Substitutions in a minibinder against a fumarate lyase domain

A glutamate marks one edge of this mostly helical site, which also offers hydrophobic side chains and several amides. The target is a fumarate lyase N-terminal domain-containing protein from Bacillota, and the binder has 63 residues.

Target: MMKNQQRNVRIETDSIGPVEVNADVWWGAQTERSRRNFTTGEKMPLVIIKALLQVKKTAAQANAELGELAENKSLAIIAAIERLNELSDEQLRVHFPLVVYQTGSGTQTNMNVNEVITYLANNKNPLLAISPNDDVNKGQSSNDVFPTAMNIAALQAINKVEEACKYMIQVLEEKRKSTGIL

Starting binder: SLYDKLTDSEKELYRAFLEKLKDAYERGIDREIIDNIKASAKRMMDSGNRVGLIAMMNLVLAA

Structure prediction before any mutation:
């Protein structure tokens, strides 16, 4: 009987009840249920996960400025996001297991992000009792945040291509000047 | 409307956000992306989602 298999889980709870989650990952009950239900296809692109993290950080800042979220909760959420931003892509993937083909407009992925942020924030500061719905997702309306994250990711990618093109033009102009005898 | 309830600072942020989108359009950024961002801002404005609007505008301005 393998002792490590029996002790490498934690219990996460949602409105449906308890569910076992691998102790080495940072998601919660909703993501675990979704992970078990949606197993086919490609994983959600990390560029979308990273865009959602930006949305969550900016929302936490705005909520604190507007007095909708306590400053200490906002700082803990932001610190958790900054820790996620420091991970390699391989490390980040471990905590975001969901596939592209899921119900709704990315609702399961939004909950995955909320739960991972919540886990990190509460693990560091347990007395804050951060909620993935009431705190991390606060002020993110019934409108789908997933389309917003997709549009932000697209805009950032286009801006990066534009900057690379501008740099390439500059290098080519400098090279042309240095060979101007031609 | 939510616009009428925004502070002067928030109205300045909104004007800067619109100018950023206009500049992106003039630089040849895909119109569909710009239109989707505008539609999201309008939806948040119409629904009274102040936090969502401010968060998105700051993120766009930072991009």

All structures and binding effects here are computed, with each outcome judged from a predicted interface rather than measured. Every step alters the template, the best design so far, which stays in place unless a replacement is named.

Step 1. Binder Ala55, in helix 3, rests against target Thr58 and Ala59. What does p.Ala55Arg do?

Prediction: The variant is expected to be a much weaker binder, and no reliable complex emerges. A long, charged side chain probably cannot fit this snug, uncharged spot.

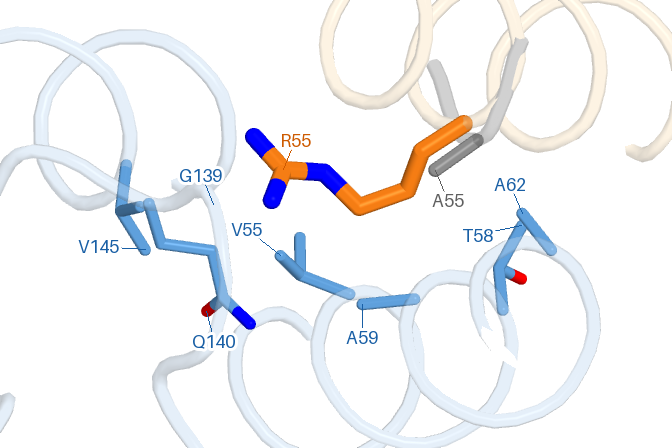
The p.Ala55Arg substitution near target Thr58 and Ala59, with the old side chain gray, the new one orange and target residues blue. The close-ups each come from a single predicted structure, whose polar contacts are dashed; the description keeps to bonds found in a majority of the models.

Step 2. Binder Arg43, in helix 2, only grazes target Asn143. How does p.Arg43Ile fare?

Prediction: A much weaker binder is expected, with no dependable placement. So light a contact hardly explains this, though arginine may suit the nearby negative charge of target Asp144.

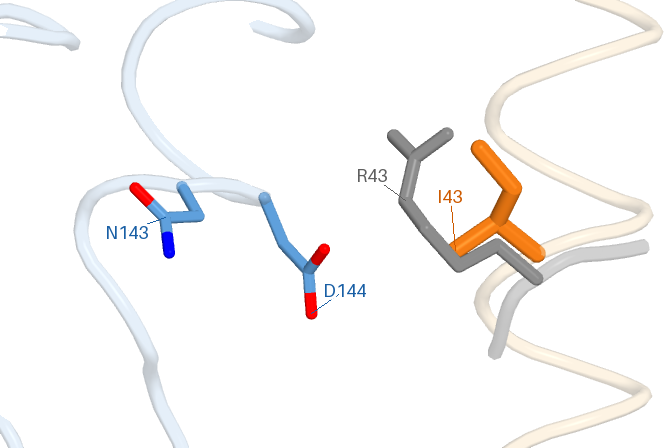
The p.Arg43Ile substitution with target Asn143 and Asp144.

Step 3. Binder Ile37, also in helix 2, lies against target Asn151. What follows from p.Ile37Val?

Prediction: This is expected to be a weaker binder. Valine still meets Asn151, and new contacts appear elsewhere, but one carbon fewer may leave the packing looser.

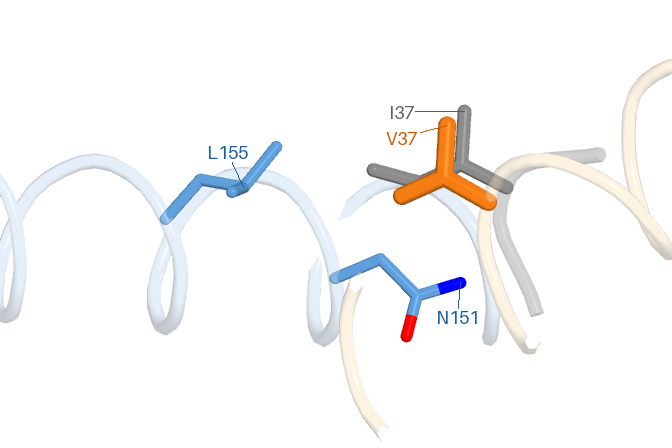
The p.Ile37Val substitution with target Asn151 and Leu155.

Step 4. From helix 1, binder Arg27 hydrogen-bonds to target Asn159 and forms a salt bridge with target Glu162. What is the effect of p.Arg27Tyr?

Prediction: The design is expected to be a far weaker binder, and its position becomes uncertain. Tyrosine cannot supply the positive charge, and its rigid ring may fit poorly.

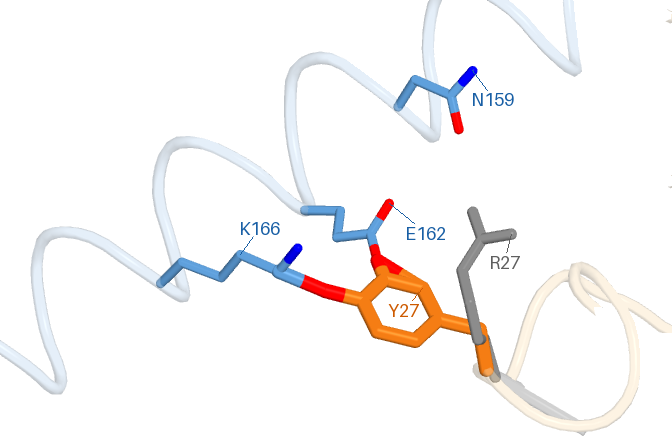
The p.Arg27Tyr substitution with target Asn159, Glu162 and Lys166.

Step 5. What happens when p.Arg27Ala replaces the same partner of target Asn159 and Glu162?

Prediction: Expect a weaker binder. Alanine just brushes Glu162, and the loss of both polar links is the likely cost.

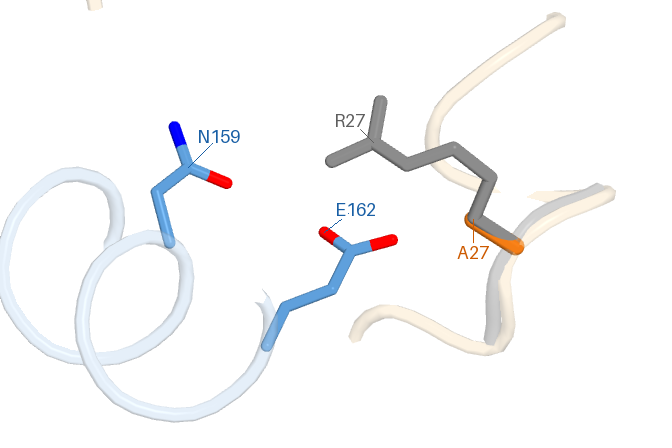
The p.Arg27Ala substitution with target Asn159 and Glu162.

Step 6. How does p.Arg27Lys compare with the arginine bonded to target Asn159 and Glu162?

Prediction: It is expected to be a weaker binder. Lysine keeps the charge yet scarcely reaches Glu162, suggesting that arginine's length and forked, hydrogen-bonding tip matter.

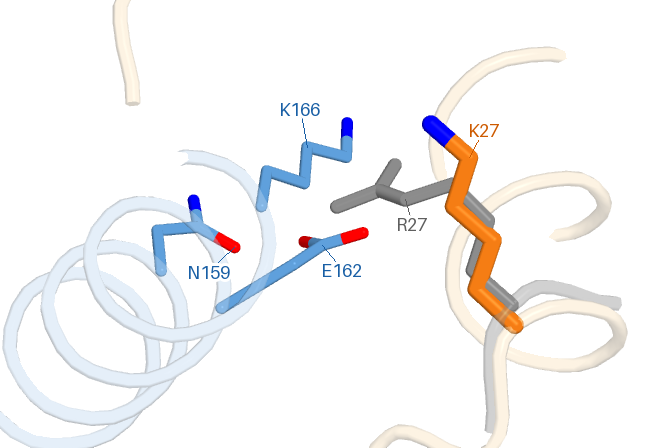
The p.Arg27Lys substitution with target Asn159, Glu162 and Lys166.

Step 7. What does p.Ala55Ile do where the binder's alanine meets target Thr58 and Ala59?

Prediction: An about equally strong binder is expected. Isoleucine keeps both contacts and adds target Val55, while binder Arg50 and Val51 lose contacts with target Leu66 and Asn63, respectively. Gains and losses may cancel.

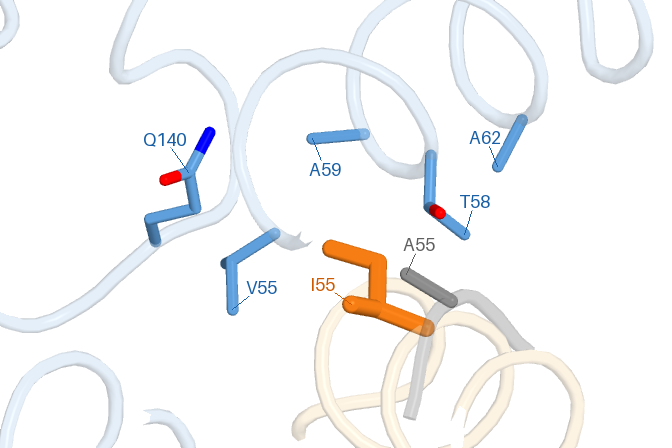
The p.Ala55Ile substitution with target Val55, Thr58 and Ala59.

Step 8. Binder loop residue Ile29 touches target Ile158, and binder Ile37 touches target Asn151. What comes of p.Ile29Glu/p.Ile37Leu?

Prediction: Little change in binding is expected. The new glutamate gives up that packing and sits near the like charge of target Glu162. Leucine still meets Asn151, which gains a hydrogen bond from binder Asn36, perhaps compensating.

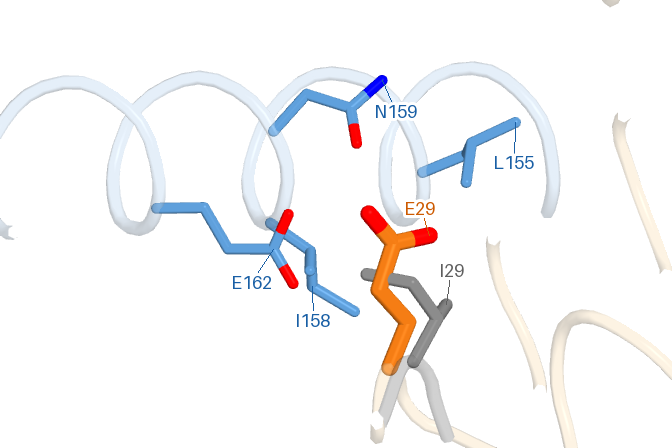
The p.Ile29Glu substitution with target Ile158 and Glu162.

Step 9. Binder Arg27 bonds to target Asn159 and Glu162, while binder Val60 in helix 3 skims target Ile152 and Leu155. How does p.Arg27Lys/p.Val60Phe fare?

Prediction: The pair is expected to give a weaker binder. Phenylalanine settles against Leu155, but lysine holds no lasting contact. Given step 6, losing the arginine could account for the result.

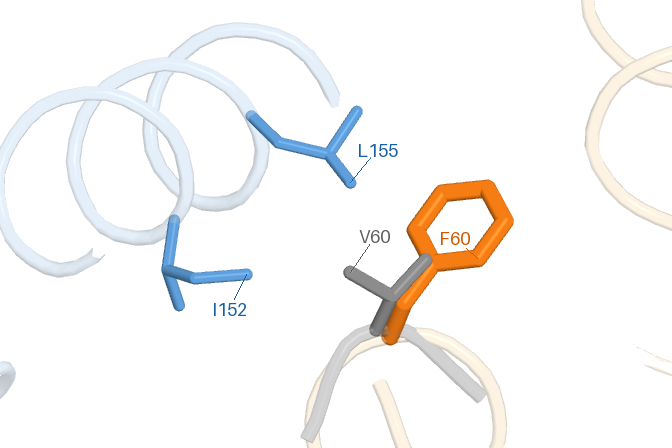
The p.Val60Phe substitution with target Ile152 and Leu155.

Step 10. The binder's C-terminal Ala63 leans on target Leu155, and its backbone hydrogen-bonds to target Asn159. What does p.Ala63Ser change?

Prediction: This is expected to be a comparable binder. Serine keeps the Leu155 contact and bonds to target Gln156, but the backbone bond disappears, probably an even trade.

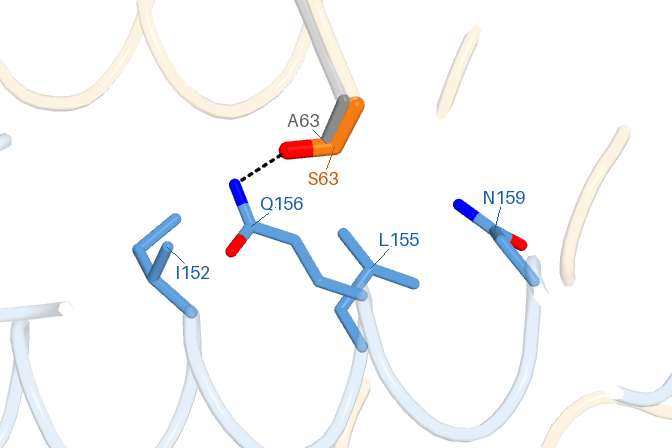
The p.Ala63Ser substitution with target Leu155, Gln156 and Asn159.

Step 11. What results from p.Ala55Pro, at the binder position facing target Thr58 and Ala59?

Prediction: The model finds no convincing arrangement, and the variant is expected to be a much weaker binder. Proline lacks the backbone hydrogen a helix needs and probably distorts helix 3.

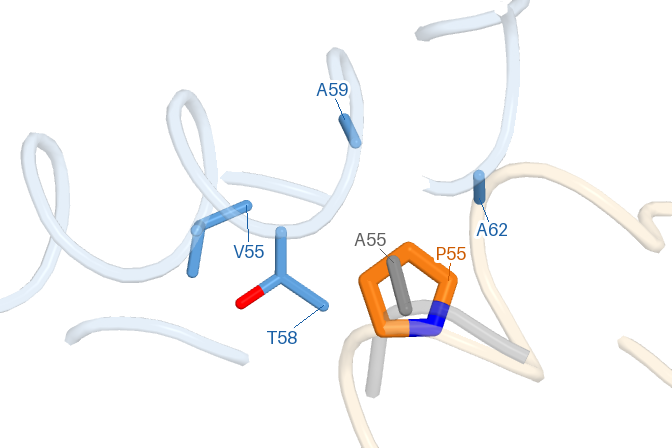
The p.Ala55Pro substitution with target Thr58 and Ala59.

Step 12. How does p.Ala63Asn affect the binder's terminus, where alanine contacts target Leu155 and Asn159?

Prediction: The variant is expected to be a much stronger binder and becomes the template. Asparagine keeps both contacts while also packing against and hydrogen-bonding to target Gln156. Unlike serine, it adds a bond without surrendering one, which may explain the gain. Elsewhere, binder Ser40 bonds to target Asn151, and binder Asn49 to target Asp144.

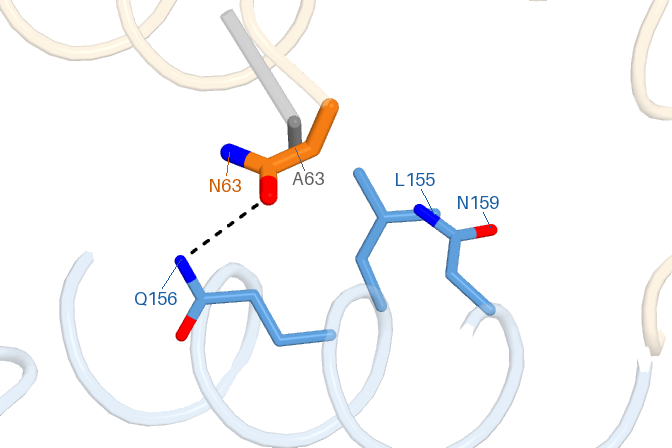
The p.Ala63Asn substitution with target Leu155, Gln156 and Asn159.

Step 13. Binder Asn58, in helix 3, grazes target Thr58, and binder Asn63 engages target Leu155, Gln156 and Asn159. What does p.Asn58His/p.Asn63Ser do?

Prediction: Binding is expected to stay about level. Serine retains only the Leu155 contact, while histidine packs against Thr58. That packing may offset the lost bonds, although the two effects are not separated.

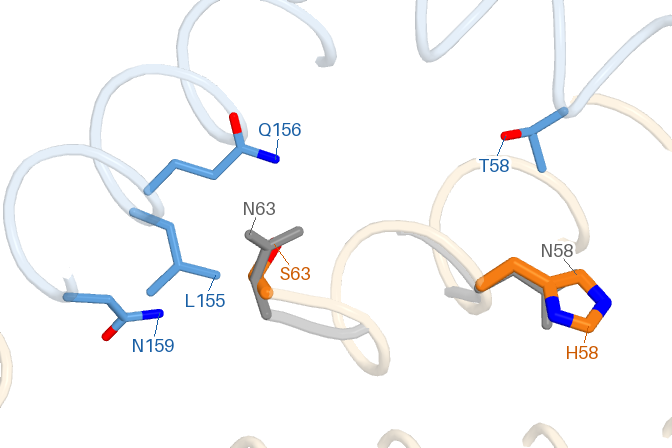
The p.Asn58His/p.Asn63Ser substitutions with target Thr58, Leu155, Gln156 and Asn159.

Step 14. Binder Ser40, in helix 2, hydrogen-bonds to target Asn151, and binder Arg50, in helix 3, rests on target Leu66. What follows from p.Ser40Pro/p.Arg50Lys?

Prediction: A far weaker binder is expected, with no trustworthy docking. Proline removes a hydroxyl and may bend helix 2, but the lysine could also contribute.

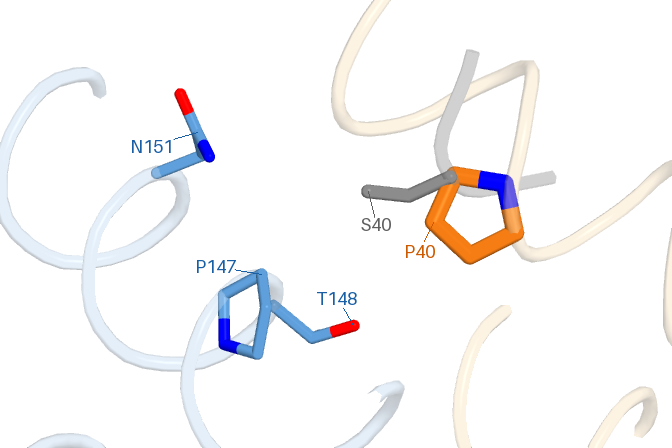
The p.Ser40Pro substitution with target Pro147, Thr148 and Asn151.

Step 15. In this template, binder Ala55 touches target Thr58, and binder Leu59, in helix 3, nestles among target Gln54, Val55 and Ile152. How does p.Ala55Ile/p.Leu59Glu fare?

Prediction: It is expected to be a much weaker binder, without a well-defined complex. The earlier template tolerated the isoleucine, so suspicion falls on placing glutamate's charge in a largely hydrophobic patch.

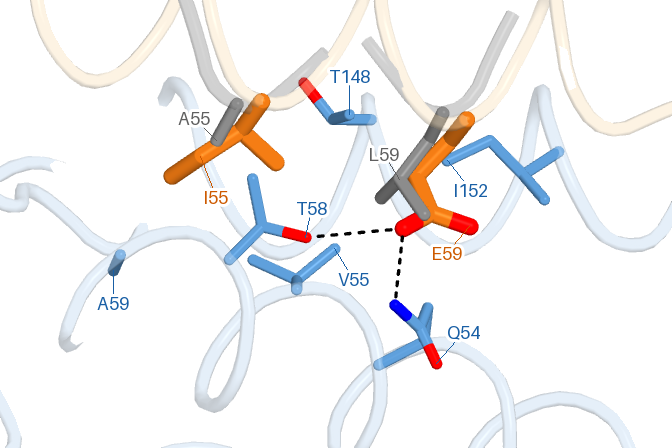
The p.Ala55Ile/p.Leu59Glu substitutions with target Gln54, Val55, Thr58 and Ile152.

Step 16. With binder Arg50 against target Leu66, and binder Leu59 against target Gln54, Val55 and Ile152, what does p.Arg50His/p.Leu59Met do?

Prediction: The binder's placement is unresolved, and it is expected to be much weaker. Histidine may lack arginine's reach, or methionine may fit less well than branched leucine; neither is tested alone.

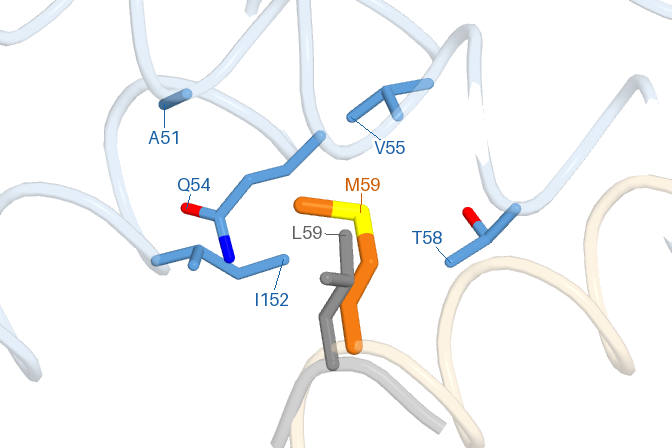
The p.Leu59Met substitution with target Gln54, Val55 and Ile152.

Step 17. In helix 3, binder Gly52 scarcely meets target Gly139, and binder Met56 lies on target Thr148. What comes of p.Gly52Met/p.Met56His?

Prediction: This is expected to be a much stronger binder, and it becomes the template. The new methionine packs against target Gln140, Asp144, Val145 and Thr148, while histidine keeps the Thr148 contact. Binder Arg43 also gains a hydrogen bond to the backbone of target Asn143. Filling the space beside glycine plausibly helps, but the credit belongs to the pair.

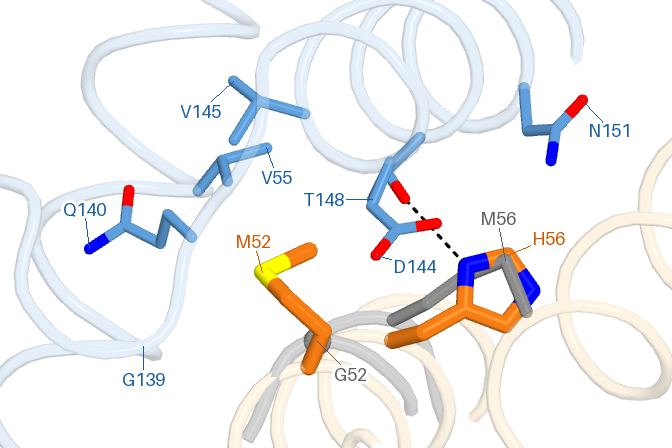
The p.Gly52Met/p.Met56His substitutions with target Gln140, Asp144, Val145 and Thr148.

The best design overall carries p.Gly52Met/p.Met56His/p.Ala63Asn. It has a confidently predicted interface and is expected to be a much stronger binder than the starting design.

Final binder: SLYDKLTDSEKELYRAFLEKLKDAYERGIDREIIDNIKASAKRMMDSGNRVMLIAHMNLVLAN

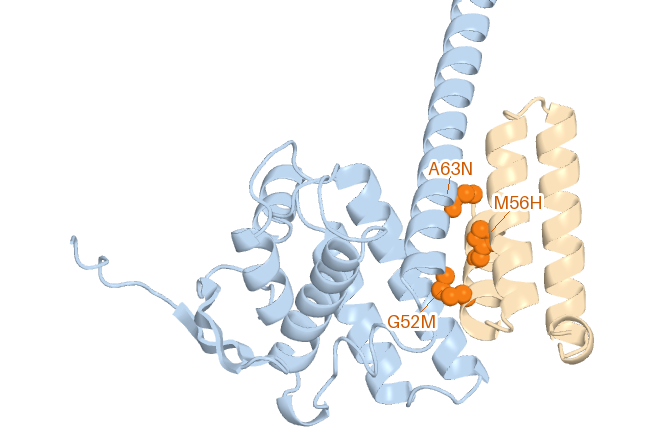
The whole final complex, with the target pale blue, the binder pale orange and side chains that differ from the start as orange spheres.

What does this target want from a binder? The predictions favor close packing along helix 3: Leu59 against target Val55 and Ile152, alanine or isoleucine at position 55 facing target Thr58, and Met52 paired with His56 around target Thr148. In helix 2, they favor isoleucine over valine at position 37.

Around that packing, the predictions favor polar partners: binder Arg27 for target Glu162, binder Arg43 for target Asn143 and Asp144, and binder Asn63 for target Gln156 and Asn159, although serine matches it when accompanied by binder His58. Binder Ser40 and Arg50 are best retained, on the less certain evidence of paired substitutions.

The predictions argue against replacing binder Arg27, even with lysine, against isoleucine at position 43, and against arginine or proline at position 55. More tentatively, they also disfavor proline at position 40 and glutamate or methionine at position 59.